# Nanobody variants against a MazG-like protein

The target is a bacterial MazG-like nucleotide pyrophosphohydrolase family protein.

Target sequence: MNIEIALAQIFSEVERAEKLHPDWPTNPIHQAAIVTEEAGELLQASLNHNERRGSKKAMITEAIHTAASVIRFLKNINEESDESFHNVSVP

Starting nanobody, numbered sequentially along its chain: EVQLVESGGGLVQPGRSLTLSCAASGFTFSDATVGWYRQAPGKQRELVAAIVGRYTVYADSVKGRFTISRDNAKNSIYLQMNSLRPEDTALYYCAAADVLSDYEYWGQGTQVTVSS

Co-folded model of the target and the binder:
């Protein structure tokens, strides 16, 4: 895949995800959990493909979801409050 | 069956303009990654321009001269090529993929020749 196309797909997915889930969590453990969930789905898609139960398309989609979640993590890394360290919310 | 059909190629003098068109059947561009690629004789196929969501991507060699556009009502994409140079001579391909996928569909190509 051309790297510029891949980057554009990742940025497009960031925008889609922010429209659907505009409230990014303020608790840093929940922020990391979102990224970890997407990476787990990528691993599952890769296992399925390796066992001929899934497609390369599924791996590409989950790789883009994982990368987009990391960008959202970094974009919001400085958006915390004292309350975020004691409260837990998931989007 | 999915078909992508390019048109608008031809022989033109340097500095002139052409518009390429690509019409799809059996496939909807509005939910797709779409683009134009070109291949000159003895060279690898290279990206010219693409649309991914609201983003456009251009090869450095065509920035400021070429414009990609999409008309969802006509299920078509276009490449406006201005200030054509001899190095733009190539077979131009239309390509499409589902939104977050690698390209699945390619046209047969339309020849663009830029020469005095």
């Amino acid at each position: 895949m051309n790297i510029e196309i891949a980057l554009a797909q990742i940025f497009s997915e960031v925008e889609r995800a922010e429209k659907l889930h505009p409230d990014w969590p303020t608790n840093p453990i929940h922020q990391a959990a979102i990224v970890t969930e997407e990476a787990g789905e990528l691993l599952q898609a890769s296992l399925n493909h390796n066992e001929r139960r899934g497609s390369k398309k599924a791996m590409i989609t989950e790789a883009i979801h994982t990368a987009a979640s990391v960008i959202r993590f970094l974009k919001n890394i400085n958006e915390e409050s004292d309350e975020s360290f004691h409260n837990v919310s998931v989007p | 069956e999915v078909q992508l059909v390019e048109s608008g190629g031809g022989l033109v003098q340097p500095g002139r303009s052409l518009t390429l068109s690509c019409a799809a059947s059996g496939f909807t561009f509005s939910d797709a990654t779409v683009g134009w690629y070109r291949q000159a004789p003895g060279k690898q196929r290279e990206l010219v321009a693409a649309i991914v969501g609201r983003y456009t991507v251009y090869a450095d060699s065509v920035k400021g001269r070429f414009t990609i556009s999409r008309d969802n009502a006509k299920n078509s994409i276009y490449l406006q090529m201005n200030s054509l140079r001899p190095e733009d001579t190539a077979l131009y391909y239309c390509a499409a993929a589902d939104v977050l996928s690698d390209y699945e569909y390619w046209g047969q190509g339309t020849q663009v020749t830029v020469s005095s």

The structures and binding effects described here may be plausible, but all were computed and none was measured.

## CDR1 and CDR2 along the target's first helix

Step 1, T33S in CDR1, left computed binding about where it was. The threonine had donated or accepted a hydrogen bond at target Q9, whereas the serine made no lasting contact. Since losing the bond cost so little, it probably contributed little. The starting sequence remained the best design so far.

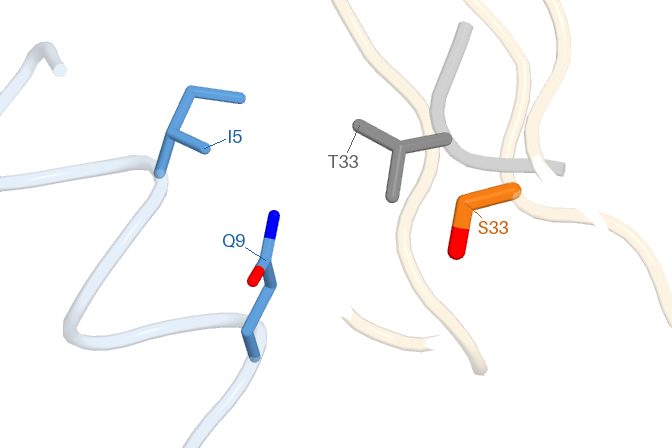
T33S beside target I5 and Q9, with the old side chain in gray, the new one in orange and target residues in blue. Here and below, any dashes link polar atoms that lie close in one sampled model; the text counts only contacts that most of the models share.

With Y55W in CDR2, step 2 produced no real change in the modelled interface. Tyrosine had rested against target A8, F11, S12 and E15 and hydrogen-bonded to E15. Tryptophan covered much of that patch but gave up A8 and the bond. The larger ring apparently offered no net advantage, and Y55 stayed.

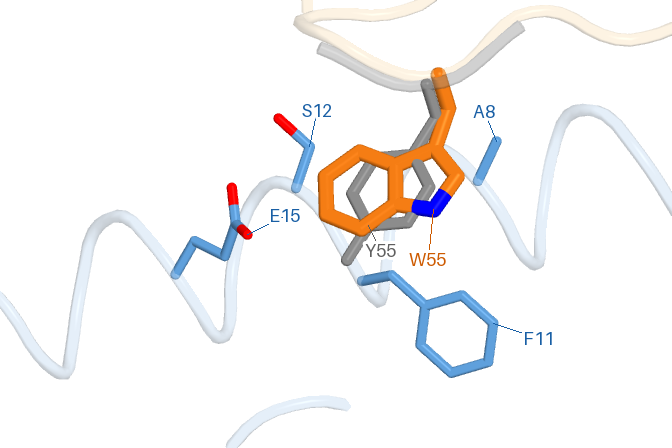
Y55W with target A8, F11, S12 and E15.

## CDR3 between the target's helices

Step 3, V99Y in CDR3, was predicted to strengthen binding. Valine had only grazed target Q9, but tyrosine hydrogen-bonded to target E13 and lay against R16. Its length, flat ring and terminal hydroxyl seem well suited to this pair of charged residues. Elsewhere, binder V52 gained a backbone hydrogen bond to target S12, and binder L100 met target T61. This became the best design so far.

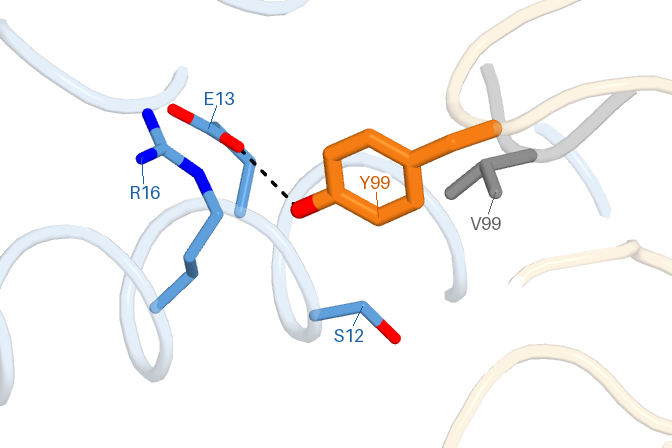
V99Y with target S12, E13 and R16.

Step 4 made the replacement Y99P, and computed binding went down. The contacts with target E13 and R16 disappeared, and proline merely brushed target K57. The nanobody also shifted, bringing its D60 near the similarly charged target E4 and trading the salt bridge from its D98 to K57 for backbone hydrogen bonds. Both the missing ring and proline's constrained backbone may have mattered. Y99 was kept.

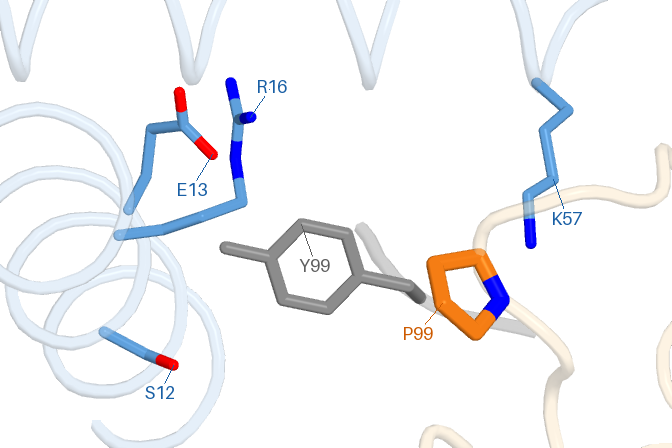
Y99P with target S12, E13, R16 and K57.

After L100K in step 5, the modelled interface deteriorated sharply. This CDR3 leucine had nestled among target Q9, E13, T61 and I64, with a backbone hydrogen bond to T61. The lysine variant could not be placed reliably, so its contacts are unknown. A likely explanation is that a charged side chain is costly to bury in a site that suits leucine. The replacement was dropped.

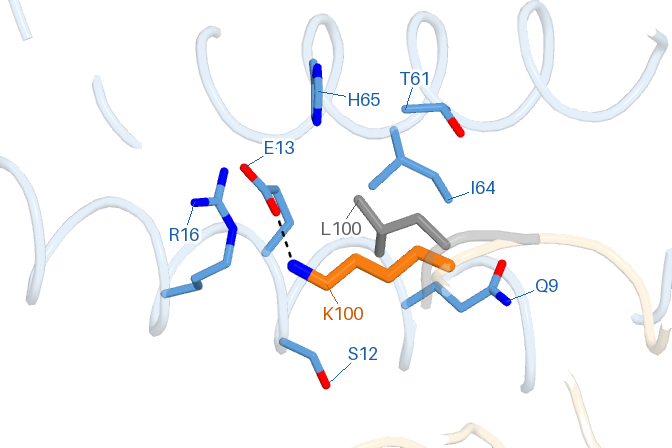
L100K amid target Q9, E13, T61, I64 and their neighbours.

## Around target S12, E15 and K57

Step 6, G53N in CDR2, had little effect on predicted binding. Glycine had made only slight contact with target S12. Asparagine formed a hydrogen bond to it, but the backbone bond from binder V52 to the same serine was lost. The exchange may have been roughly even, and it was not carried forward.

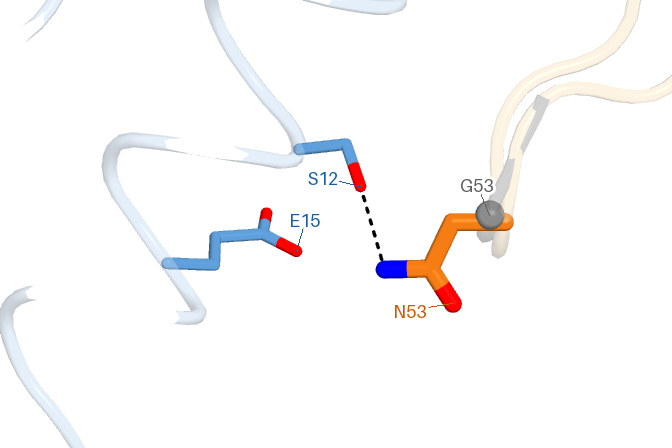
G53N with target S12 and E15.

Step 7 combined V34L/G53D/D98E, and computed binding went up. The contacts do not explain why. Position 34 in CDR1 had no steady partner before or after, and D53 put a negative charge near target E15. In CDR3, E98 only skimmed target K57 in this model, where D98 had formed a salt bridge. Binder V52 also lost its bond to target S12. No single replacement can be credited, and all three passed into the new best design so far.

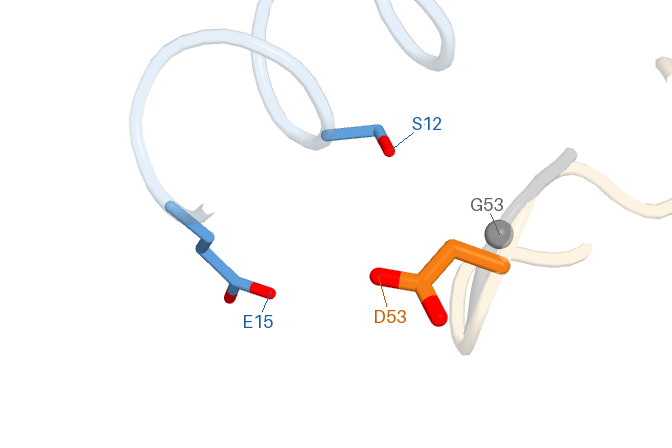
G53D with target S12 and E15.

F29V/R54S/L100G, in step 8, was predicted to weaken binding greatly and was discarded. Position 29 in CDR1 had no stable target contact either way. In CDR2, serine lost the arginine's salt bridge to target E15, while glycine at 100 left only faint contacts around target T61 and I64. A new hydrogen bond from binder D53 to target S12 did not compensate. Emptying the leucine's site is a plausible cause, given step 5, but was not tested alone.

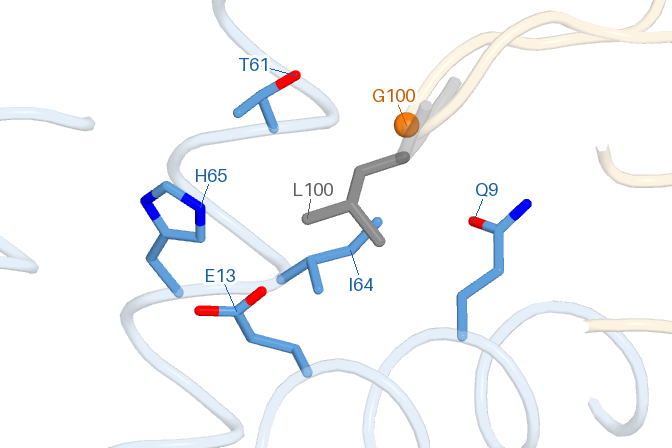
L100G with target Q9, E13, T61, I64 and H65.

## The loops facing target E4 to E15

Step 9 introduced A32G in CDR1, and computed binding held level. Neither residue engaged the target consistently. Binder D53 picked up a hydrogen bond to target S12 and binder E98 settled against target K57, with no evident benefit, so A32 was retained.

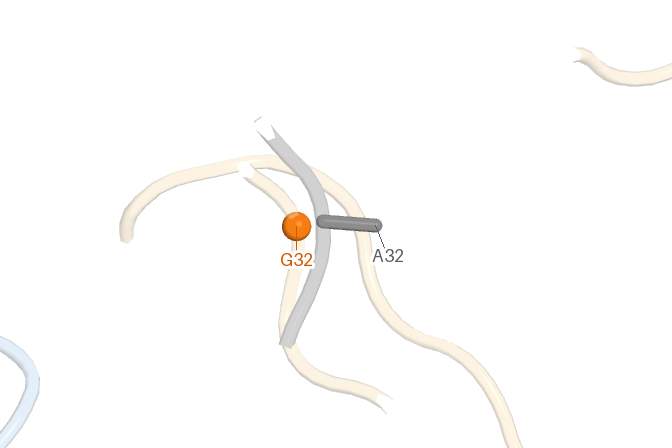
A32G, with no target residue near enough to be drawn.

With T33N/Y55W/L100I in step 10, the modelled interface deteriorated. N33 lost the hydrogen bond to target Q9, and W55 the one to target E15. Isoleucine at 100 touched target T61, I64 and H65 but no longer reached Q9 or E13, perhaps because it branches closer to the backbone than leucine. The lost bonds had each seemed dispensable in steps 1 and 2, which casts suspicion on I100, although the losses could also have added up. The set was not kept.

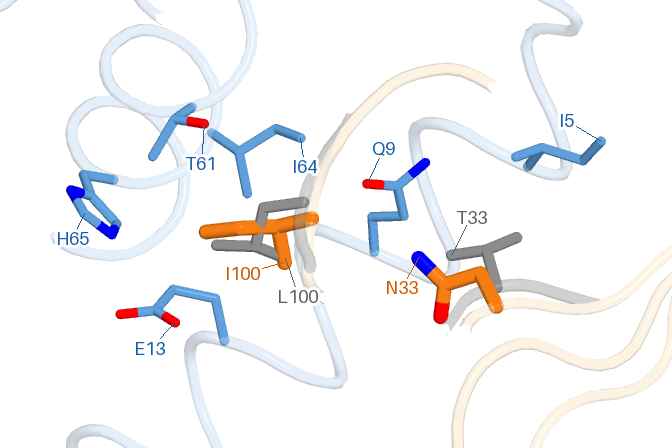
L100I and T33N with target I5, Q9, E13, T61, I64 and H65.

Step 11, R54H, was predicted neither to strengthen nor to weaken binding appreciably. Arginine had lain against target E15 and formed a salt bridge with it, while histidine hardly reached it. Binder V57 meanwhile gained contact with target I5. Salt bridges often yield little net energy because water competes for both charges, which may apply here. R54 stayed.

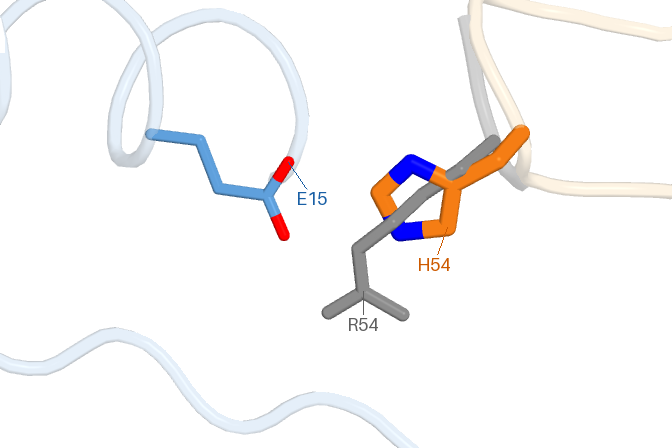
R54H with target E15.

In step 12, Y55N/V57Y/S101Y sent computed binding far down. Beforehand, Y55 had covered the target patch from A8 to E15, V57 in CDR2 had touched target E4, and S101 in CDR3 had contacted target K57 while making a backbone hydrogen bond to Q9. No dependable arrangement emerged for the variant. Removing one ring and adding others where small residues had sat could have spoiled the fit in several ways. None of these replacements was adopted.

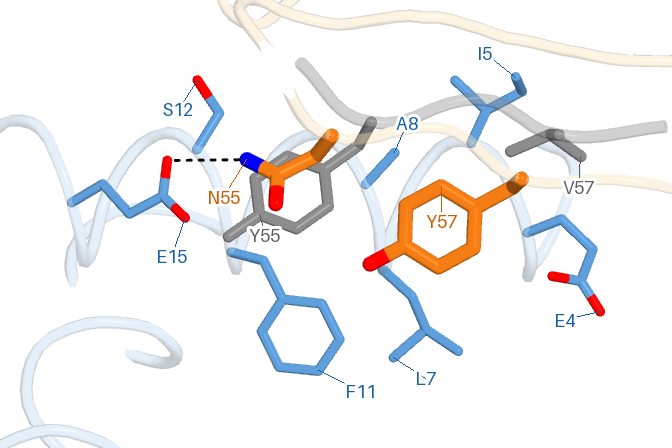
Y55N and V57Y with target residues including E4, I5, A8, F11 and E15.

## Target I5, Q9 and their surroundings

Step 13 brought in T33L, and the modelled interface improved. Leucine gave up the hydrogen bond to target Q9 and leaned on target I5 instead. Binder V57 also reached I5, and binder L100 gained a backbone hydrogen bond to Q9. Since binder L47 and A50 already bordered I5, the leucine probably helped enclose this hydrophobic side chain and shield it from water, which the serine of step 1 could not do. This variant became the best design so far.

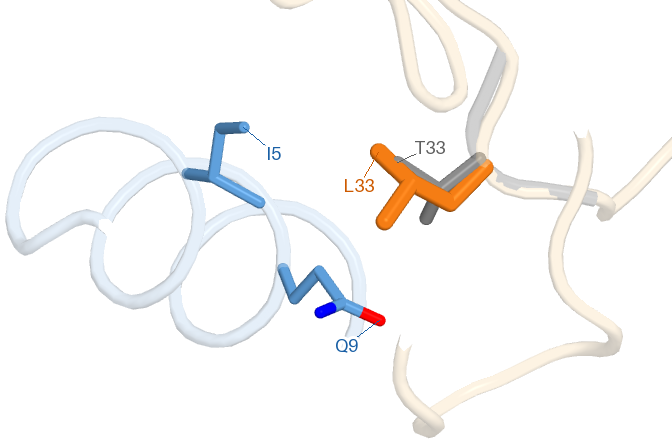
T33L with target I5 and Q9.

S101T in step 14 left predicted binding essentially unchanged. Threonine preserved both the contact with target K57 and the backbone hydrogen bond to target Q9, so there seemed to be room for its extra methyl group. Binder E104 gained a salt bridge to K57, while binder L100 lost a contact it had by then made with target H65. S101 was retained.

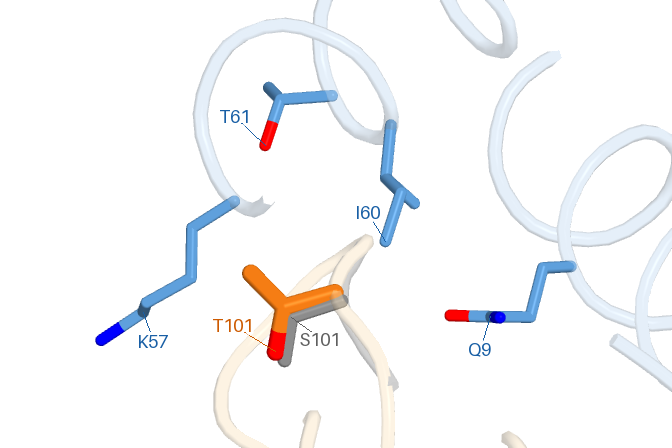
S101T with target Q9, K57, I60 and T61.

Step 15, L33V/R54N/V57N, was predicted to weaken binding severely. The original residues had contacted target I5, E15, and E4 with I5, respectively, but the variant's position was too uncertain to assign new contacts. Shortening residue 33 while making 57 polar may have undone the hydrophobic cluster around I5, though the effects cannot be separated. The best design so far stood.

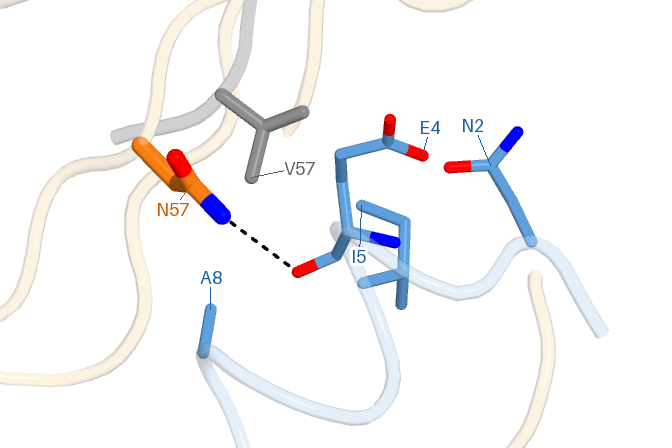
V57N with target N2, E4, I5 and A8.

## Both ends of the contact along the first helix

When step 16 introduced Y99L, computed binding went down. Leucine made only glancing contact with target Q9 and K57, in place of tyrosine's hold on E13 and R16. Added contact between binder D53 and target S12 did not make up the difference. Together with valine and proline, this suggests that a nonpolar side chain is not enough at 99, though it does not distinguish the value of the ring from that of the hydroxyl. Y99 stayed.

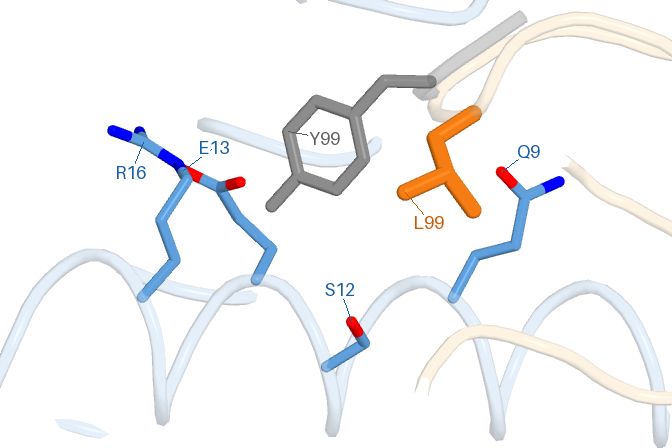
Y99L with target Q9, S12, E13 and R16.

Step 17 tested V57Y alone, and the modelled interface deteriorated greatly. Tyrosine touched target E4 and I5 just as valine had, so the contact partners do not account for the drop. The ring may simply be too bulky there. This replacement could have been enough to cause the result in step 12, and V57 was kept.

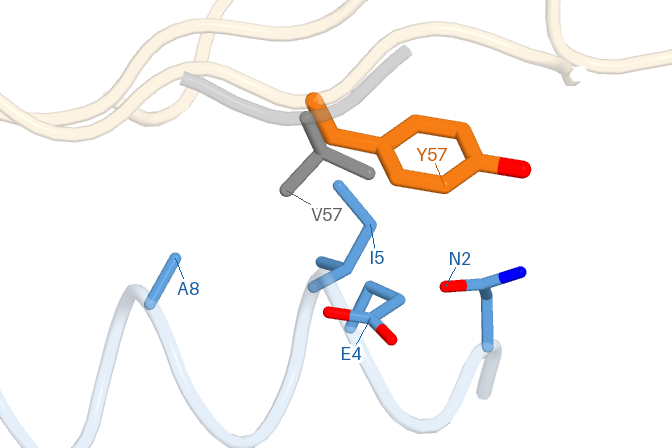
V57Y with target N2, E4, I5 and A8.

L33M/R54Y/Y99P, in step 18, was predicted to weaken binding. Methionine lay against target Q9 instead of I5, and Y54 replaced the salt bridge to target E15 with a hydrogen bond. Proline again abandoned target E13 and R16. Binder A50, E98 and L100 also lost interactions with target I5, K57 and E13, respectively. Y99P had been unfavorable alone and probably contributed, while the roles of the other replacements remain unclear. The set was dropped.

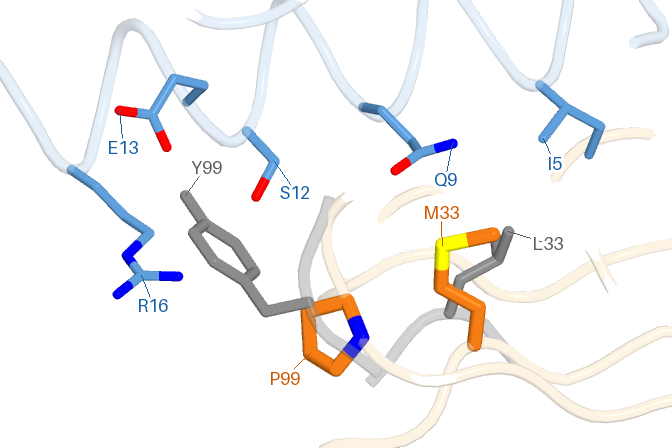
Y99P and L33M with target I5, Q9, S12, E13 and R16.

After V52I in step 19, computed binding was much the same. Isoleucine kept this CDR2 position's contacts with target A8 and Q9 and added S12, while binder L100 lost touch with target H65. The site appeared to tolerate the extra carbon without rewarding it, and V52 remained.

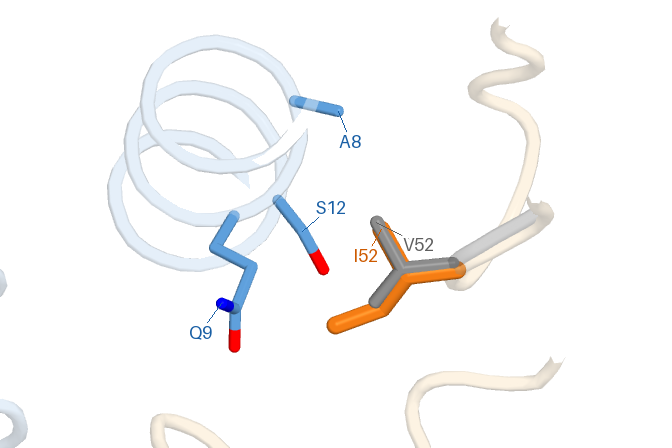
V52I with target A8, Q9 and S12.

## The interface as a whole

The best design overall came from step 13 and carried T33L/V34L/G53D/D98E/V99Y. Its predicted binding was far stronger than that of the starting nanobody, and its interface was modelled with confidence.

Final sequence: EVQLVESGGGLVQPGRSLTLSCAASGFTFSDALLGWYRQAPGKQRELVAAIVDRYTVYADSVKGRFTISRDNAKNSIYLQMNSLRPEDTALYYCAAAEYLSDYEYWGQGTQVTVSS

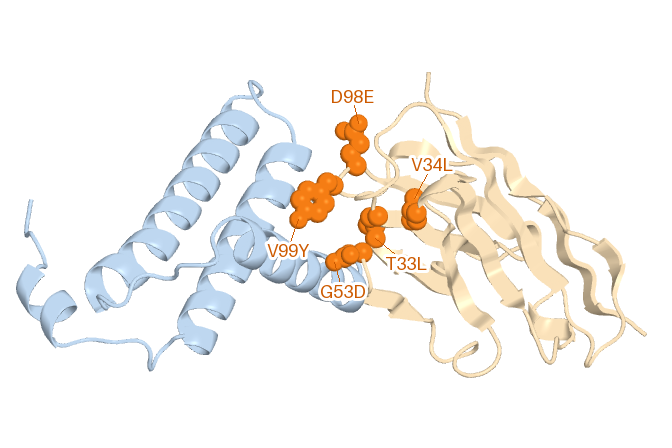
The final complex, with the target in pale blue, the binder in pale orange and side chains that differ from the start as orange spheres.

The predictions favor a binder that surrounds target I5 with aliphatic side chains: leucine at 33 alongside framework L47, A50 and a compact valine at 57. In CDR3 they favor tyrosine at 99, reaching target E13 and R16, and leucine at 100, spanning from target E13 to T61, I64 and H65. Backbone hydrogen bonds link binder positions 100 and 101 to target Q9.

Other positions allowed more choice: tyrosine or tryptophan at 55 over target F11, valine or isoleucine at 52, arginine or histidine at 54, and serine or threonine at 101. The final model had salt bridges from binder R54 to target E15 and from binder E98 to target K57, but neither appeared essential, and extra hydrogen bonds to target S12 brought no consistent gain.

The predictions argue against lysine at 100, tyrosine's bulk at 57, and valine, leucine or proline at 99. With less certainty, because the evidence came from combined replacements, they also discourage shrinking or reshaping L100 and making the binder's surface around target I5 more polar.